# Fitting a minibinder to a strand and helix on an ATPase domain

A surface that mixes backbone groups, greasy patches and charges poses a chemical problem: a partner must cover the nonpolar parts without stranding the polar ones. The site here, a strand with a helix beside it, is such a surface. It belongs to a histidine kinase-like ATPase domain-containing protein from Streptosporangiales, and the binder is an 81-residue miniprotein.

Target: MYRQSLPPIPDSIESVAVWARGIAQAERPNLAGDAERVARALMSAALRRAKRGELIYTRIDVTHDSLRIEVHDPGGCDHAGGFETAELSSVTTSFGASGDHSGHRTWVILREHWEARHDLQK

Starting binder: MSEEEYEIKGGKKNANLFLKLFDVLDEIPGVDREKYRKIFRSIMKALQELDESASEEEYKEAIKKVLRENGVDVEKIKALN

The predicted pose of the binder on its target:
Amino acid sequence: MYRQSLPPIPDSIESVAVWARGIAQAERPNLAGDAERVARALMSAALRRAKRGELIYTRIDVTHDSLRIEVHDPGGCDHAGGFETAELSSVTTSFGASGDHSGHRTWVILREHWEARHDLQK
Amino acid sequence: MSEEEYEIKGGKKNANLFLKLFDVLDEIPGVDREKYRKIFRSIMKALQELDESASEEEYKEAIKKVLRENGVDVEKIKALN
């Protein structure tokens, strides 16, 4: 499991995207492009909710054949802004969001297709 | 499965750190995927041990140590020199 926190500023979008791509390149390289796109989308949505002076918490869980990318902002639940998934390379399996008075959590699970895993034998 | 946890402190530094780390990893010659993953995880673990006050040079030295322990010729990695 990988974790970091980032300030709610626009530069954090690129930071989380590069971070997620790097982790995916090491752990699930077939997912690296999608991990970057998803992390960018989740952080962009979190920035719309987050307030200045608060940190946005990010984590990536590596499970068998998948990555779970989660962004948690401690902002209010007044705006449950969705996240826009850019065109993904057919590896997204599930996503969710929840919010309450303590913050808003969004997550995506990227699962490697069985055939794609076999194609990464190098 | 052991719950290995990789957390890098110092939030603002993380953007620059990962950009440089990617450049380093791209320069590692002739490693297969399993060795690449091992090196990456070892780097993350070493960086996790650093204090929030650690300098960029301390980050670089931690990365160099991991690379040397894994048989990588650090002097050939331009991103570290």
């Amino acid at each position: 499991m990988y974790r970091q926190s980032l300030p709610p500023i626009p530069d954090s979008i690129e930071s989380v995207a590069v971070w997620a791509r790097g982790i995916a390149q090491a752990e699930r390289p077939n997912l690296a492009g999608d991990a970057e796109r998803v992390a960018r989308a989740l952080m962009s949505a979190a920035l719309r909710r987050a307030k200045r002076g608060e940190l946005i918490y990010t984590r990536i869980d590596v499970t068998h054949d998948s990555l779970r990318i989660e962004v948690h902002d401690p902002g209010g639940c007044d705006h449950a802004g969705g996240f826009e998934t850019a065109e993904l390379s057919s590896v997204t399996t599930s996503f969710g969001a929840s919010g309450d008075h303590s913050g808003h959590r969004t997550w995506v699970i990227l699962r490697e297709h069985w055939e794609a895993r076999h194609d990464l034998q190098k | 499965m052991s719950e290995e946890e990789y957390e890098i402190k110092g939030g603002k530094k993380n953007a620059n750190l990962f950009l440089k780390l990617f450049d380093v990893l791209d320069e590692i010659p002739g490693v297969d995927r399993e060795k690449y993953r091992k090196i990456f995880r070892s780097i993350m673990k070493a960086l996790q041990e650093l204090d929030e006050s650690a300098s960029e040079e301390e980050y670089k030295e931690a990365i160099k140590k991991v690379l040397r322990e894994n048989g990588v010729d650090v002097e050939k990695i331009k991103a570290l020199n």

All structures and binding outcomes here are computed, and none is measured.

At the start, the binder's strand 1 pairs with target M1 to R3. Its helix 1 lies against target S15, V18 and W19, and its helix 2 covers target Y2, I23 and A26. Each variant is compared with the working design, the best one so far, and every change is made in the binder.

## Helix 2 and the strand pairing

Problem. Binder R37, in helix 2, only grazes target A26 and E27. Is predicted binding preserved, improved or reduced following R37->Y?

Solution. It is greatly reduced, and the change is dropped. The variant has no reliable docked structure, so its contacts are unknown. A rigid, neutral ring may suit the neighborhood of an acid less well than a flexible cation does.

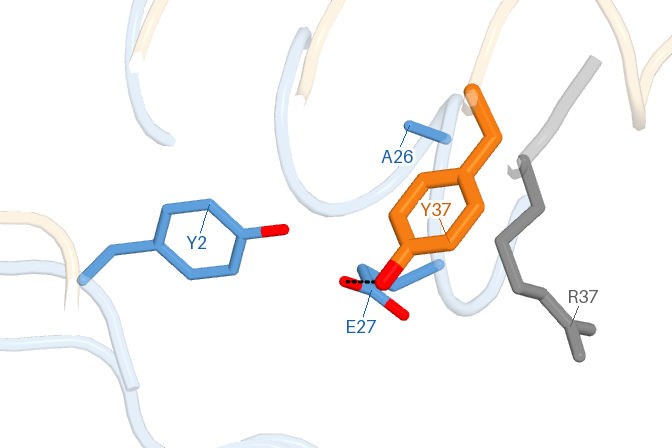
R37->Y near target Y2, A26 and E27, with the old side chain gray, the new one orange and target residues blue. Each close-up shows one of several predicted models, with close polar atoms joined by dashes; only those that persist from model to model count as bonds in the text.

Problem. Binder Y6, in strand 1, forms backbone hydrogen bonds with target M1 and R3 and rests against target Y2. Evaluate Y6->V against the working design.

Solution. It probably underperforms in predicted binding and is set aside. The model cannot place it with confidence. Valine favors strands and offers the same backbone groups, so the likely loss is the ring's contact with target Y2.

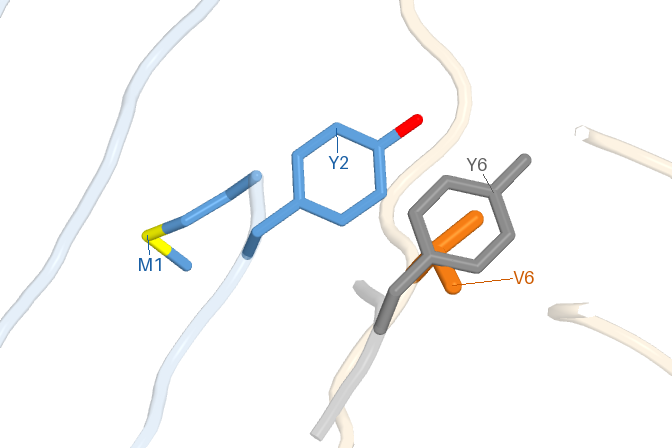
Y6->V beside target M1 and Y2.

Problem. Binder I8, in strand 1, brushes target R3 and Q4, while binder L19, in helix 1, packs against target V18. Does I8->V + L19->G improve complementarity at the interface?

Solution. Yes, predicted binding improves, and both changes enter the working design. V8 makes a backbone hydrogen bond with target R3, while G19 hardly reaches target V18. Binder R37 now packs against target E27, and binder N14 stops packing on target Q4. Smaller side chains may let the binder settle closer, but neither change can be credited alone.

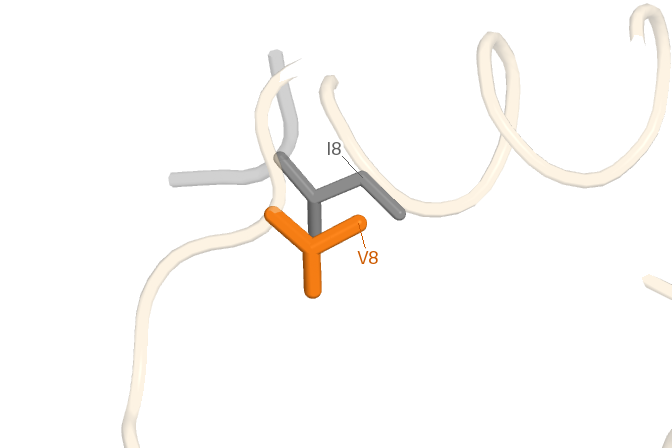
I8->V, with no target residue near enough to be drawn.

Problem. Binder R37 now has a salt bridge with target E27, although it also lies near the like charge of target R28. Is the R37->Y variant predicted to bind more strongly than this working design?

Solution. No, it is predicted to be far weaker, and R37 stays. Again no dependable pose emerges. Tyrosine cannot form the salt bridge, but it also fared badly when that bridge was absent, so its shape may matter too.

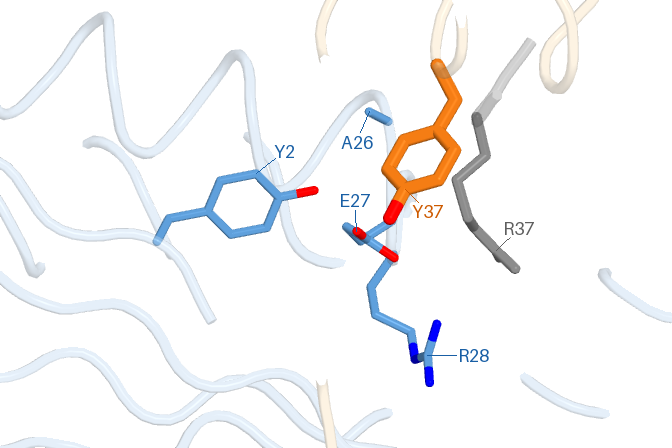
R37->Y among target Y2, A26, E27 and R28.

## Helix 1 and the loop before it

Problem. In helix 1, binder A15 sits against target S15, and binder G19 just reaches target V18. Claim: A15->M + G19->F and the working design are predicted to bind about equally. True or false?

Solution. False; the variant is predicted to bind worse and is discarded. Its placement is uncertain. Two bulky side chains could hold the helices apart, though either change might be responsible.

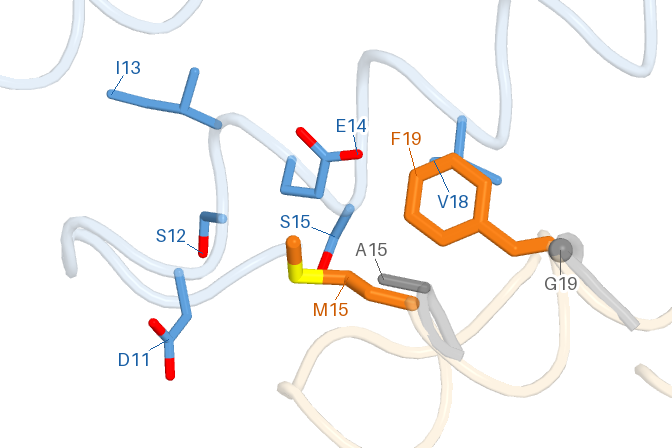
A15->M + G19->F laid onto the earlier design's pose, with target D11 to S15 and V18.

Problem. Binder G11, in the loop before helix 1, lightly touches target S5, L6, P7 and S15. Is predicted binding preserved, improved or reduced following G11->N?

Solution. It is sharply reduced, so G11 stays. There is no trustworthy structure to explain why. In this particular design, the loop may lack room for a side chain.

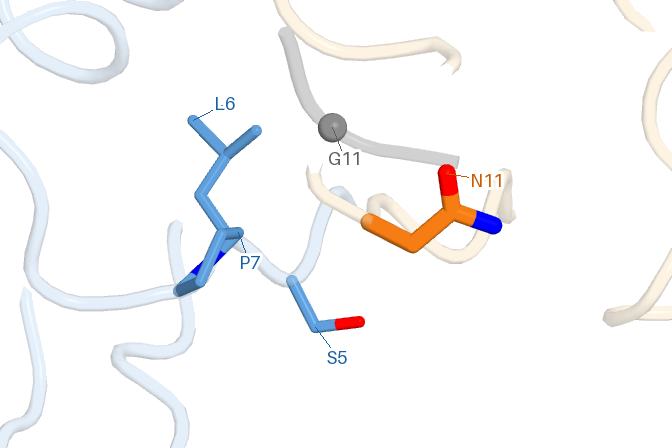
G11->N next to target S5, L6 and P7.

Problem. Binder D23, in helix 1, has no consistent contact with the target. Evaluate D23->R against the working design.

Solution. It probably outperforms it in predicted binding, and it becomes the working design. R23 forms a salt bridge with target E14 and packs against target V18, despite the nearby positive charge of target R21. The contacts around it shift: binder A15 gains target P7 and D11, and binder F22 replaces F18 on target W19. Binder F22 also leaves target G22, and binder N14 loses its hydrogen bond to target Q4. The benefit could come from the new bridge or from removing an acid near target E14.

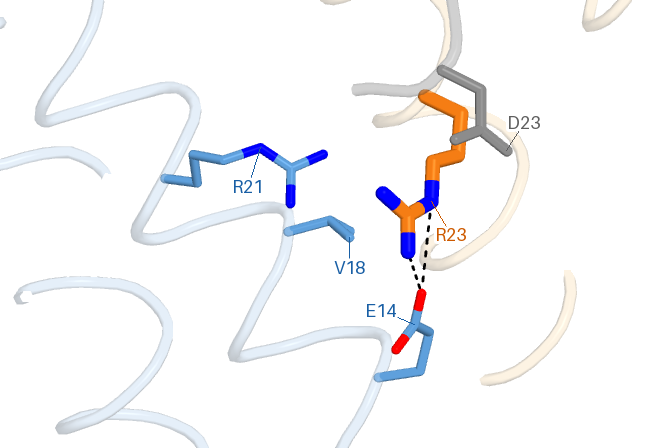
D23->R with target E14, V18 and R21, the old binder laid onto the new pose.

## Side chains along the strand and both helices

Problem. Binder Y6 still pairs with target M1 and R3 through its backbone and packs against target Y2. Does Y6->F improve complementarity?

Solution. No, predicted binding is essentially unchanged, and Y6 is retained. F6 makes the same contacts. Together with the valine result, this suggests that the ring matters and the hydroxyl is dispensable.

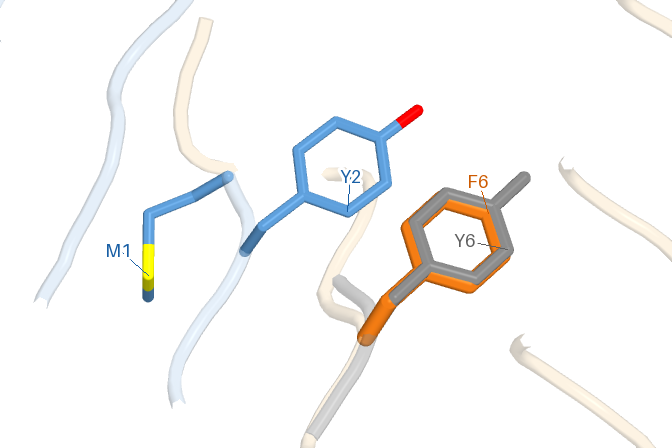
Y6->F beside target M1 and Y2.

Problem. Binder R23 bridges to target E14 and lies against target V18, close to target R21. Is the R23->S variant predicted to be a stronger binder?

Solution. No, it is about equivalent, and R23 remains. S23 only skims target V18 and has no salt bridge. The earlier gain may therefore owe more to losing aspartate than to acquiring arginine.

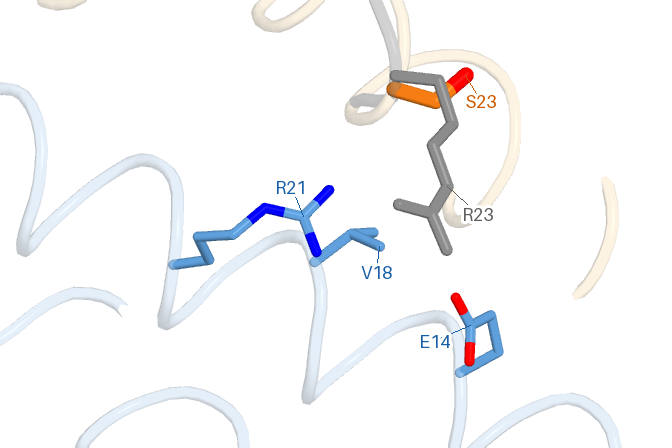
R23->S near target E14, V18 and R21.

Problem. Binder E4, just before strand 1, makes a backbone hydrogen bond with target M1, and binder E7, within the strand, packs against target R3. Claim: E4->Q + E7->Q and the working design are predicted to bind about equally. True or false?

Solution. True, about equally, and neither change is adopted. Both glutamines keep the original contacts. A backbone bond and side-chain packing need no negative charge, which probably explains the tolerance.

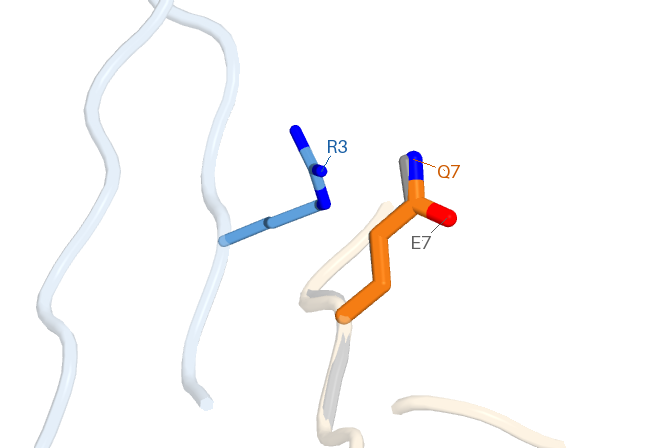
E7->Q beside target R3.

Problem. Binder F40, in helix 2, covers target Y2, G22, I23 and A26. Is predicted binding preserved, improved or reduced following F40->L?

Solution. It is preserved, and the working design keeps F40. L40 reaches only target Y2 and I23. Elsewhere, binder V8 and G10 gain backbone hydrogen bonds to target S5, and binder G19 gains one to target S15, while binder A15 leaves target D11 and binder F22 leaves target V18. A smaller hydrophobic group seems sufficient, perhaps because the new bonds offset the lost packing.

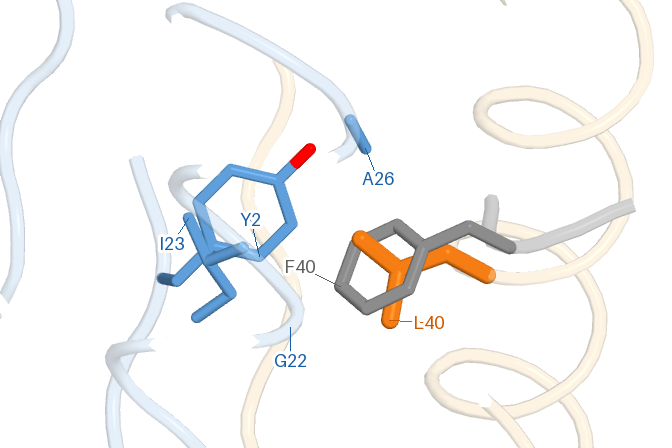
F40->L against target Y2, G22, I23 and A26.

Problem. With R23 in place, binder G11 makes glancing contact with target Q4 through P7. Evaluate G11->N against this working design.

Solution. It probably matches it in predicted binding and is not carried forward. N11 just touches target P7, while binder V8 and G10 gain backbone hydrogen bonds with target S5. The same change was very costly before D23->R, so the loop's tolerance appears to depend on the rest of the interface.

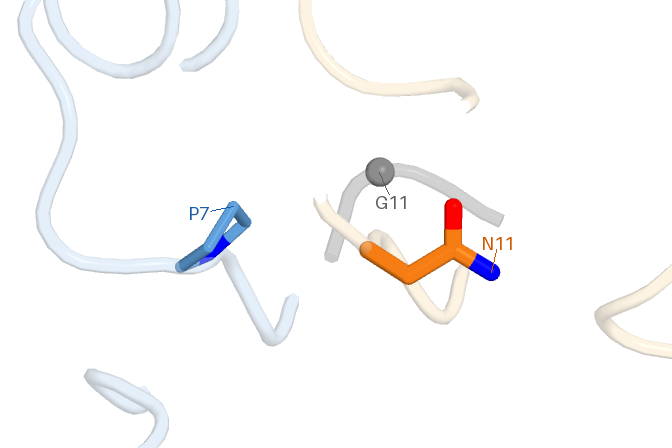
G11->N near target P7, the old binder laid onto the new pose.

## The far end of helix 1 and the flanking charges

Problem. Binder D26, in helix 1, forms a salt bridge with target R21. Does D26->I improve complementarity?

Solution. Yes, predicted binding improves greatly, and I26 joins the working design. It packs against target R21 and Q25 and makes a backbone hydrogen bond to Q25. Binder Y36 also gains a hydrogen bond to target Q25, while binder R23 loses contact with target V18 and is no longer close to target R21. Arginine and glutamine have hydrocarbon stems, and covering these may be worth more than a salt bridge that competes with water.

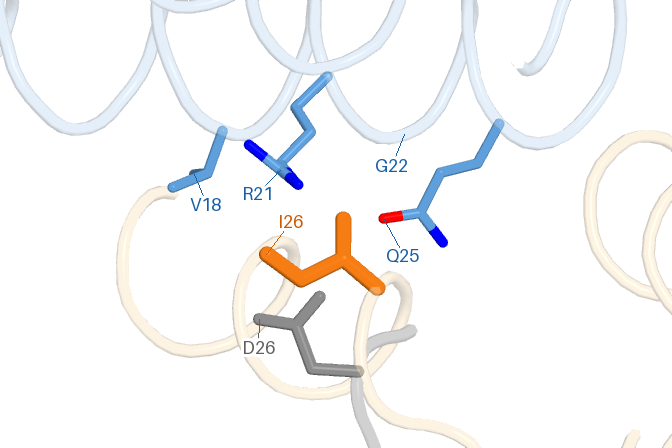
D26->I with target V18, R21, G22 and Q25.

Problem. Binder F22, in helix 1, packs against target Q4, V18 and W19. Is the F22->L variant predicted to be a stronger binder?

Solution. No, it is predicted to be much weaker, and F22 stays. L22 keeps target V18 and W19 but leaves Q4 to binder F18. Binder I26 no longer packs on target Q25, binder Y36 loses its bond to that residue, and binder K12 leaves target L55. New contacts from binder A15 to target S15 and binder R23 to target V18 evidently do not compensate. Leucine may lack the reach to keep the helix seated.

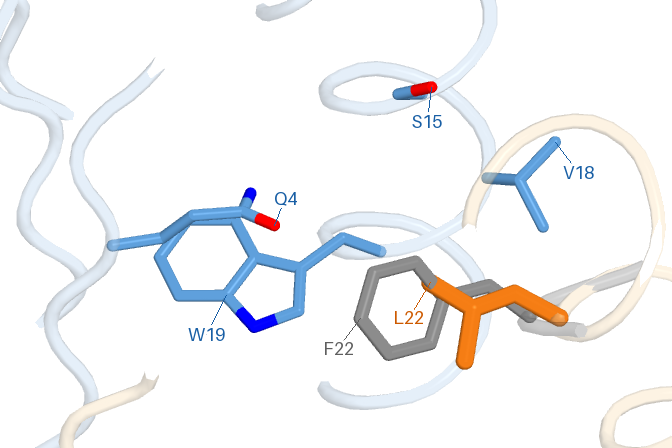
F22->L among target Q4, S15, V18 and W19.

Problem. Binder E5, in strand 1, packs against target M1 and forms a salt bridge with target R3. Binder R37, in helix 2, now rests on target A26. Claim: E5->I + R37->E and the working design are predicted to bind about equally. True or false?

Solution. False; the variant is predicted to bind worse and is not kept. I5 still touches target M1 but has no salt bridge, and E37 still touches target A26. The hydrogen bond from binder Y36 moves from target Q25 to the backbone of target G22. The lost bridge or a new acid near target E27 could each be costly, and this variant cannot separate them.

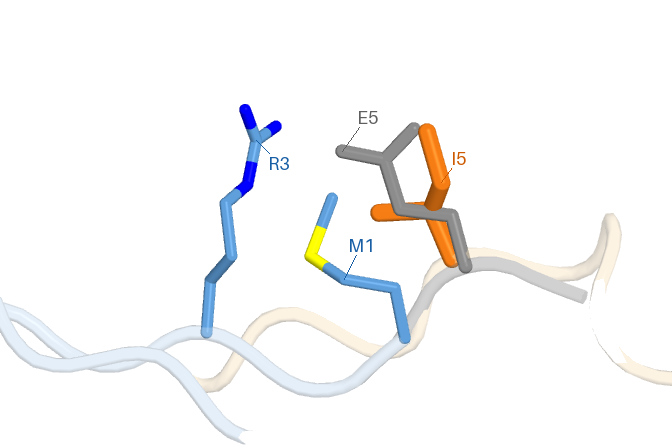
E5->I beside target M1 and R3.

Problem. Binder E4 bonds to the backbone of target M1, and binder F22 spans target Q4, V18 and W19. Is predicted binding preserved, improved or reduced following E4->K + F22->R?

Solution. It is preserved, and the working design stands. K4 keeps the backbone bond. R22 packs against target V18 and forms salt bridges with target E14 and E36, though it approaches the positive target residues R21 and R40. Binder R23 loses its bridge to target E14, and binder I26 stops packing on target Q25. Binder A15 shifts from target D11 to I9 and S15, and binder F18 takes up target Q4. Arginine may replace aromatic packing with charge pairs that leucine cannot make, although it is not tested alone.

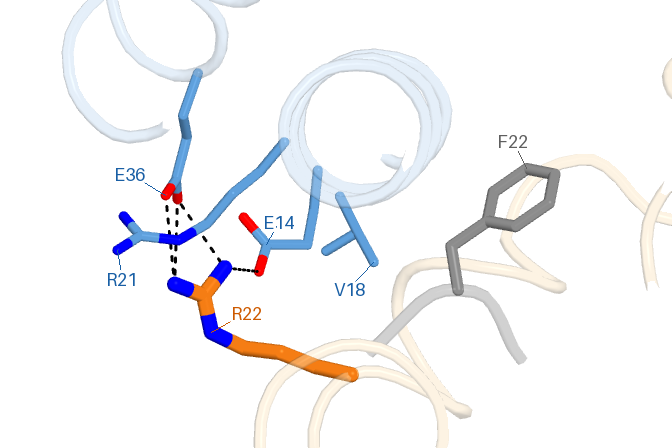
F22->R with target E14, V18, R21 and E36, the old binder laid onto the new pose.

## The whole interface

The best design carries I8->V + L19->G + D23->R + D26->I. It is predicted to bind far better than the starting design, and its interface is modelled with confidence.

Final binder: MSEEEYEVKGGKKNANLFGKLFRVLIEIPGVDREKYRKIFRSIMKALQELDESASEEEYKEAIKKVLRENGVDVEKIKALN

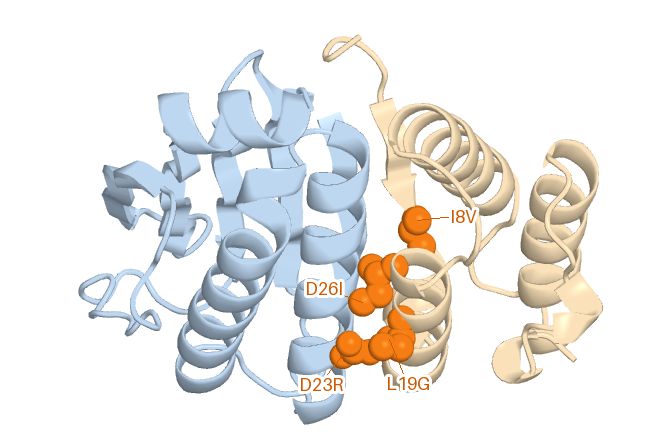
The final complex, with the target pale blue, the binder pale orange and side chains that differ from the start as orange spheres.

Along the target's strand, the predictions favor backbone pairing through binder positions 4, 6, 8 and 12, with an aromatic ring at 6 against target Y2. The charges at binder 4 and 7 appear dispensable. Binder E5, which bridges to target R3, seems worth keeping, though it is changed only as part of a pair.

Along the target's helix, they favor a hydrophobic residue at binder 26 against target R21 and Q25, which gives the largest predicted gain. Binder 22 suits phenylalanine over target V18 and W19, with arginine a possible alternative. Binder 23 accepts arginine or serine, and paired changes point to small residues at 15 and 19. In helix 2, the predictions favor arginine at 37 and either phenylalanine or leucine at 40, with binder Y36, R41 and M44 meeting target Q25, E27 and Y2 respectively.

They disfavor aspartate at binder 23 or 26, valine at 6, leucine at 22, tyrosine at 37, and added bulk at 15 and 19 together. Glycine is the safer choice at 11, where the predicted effect of asparagine depends on the surrounding design.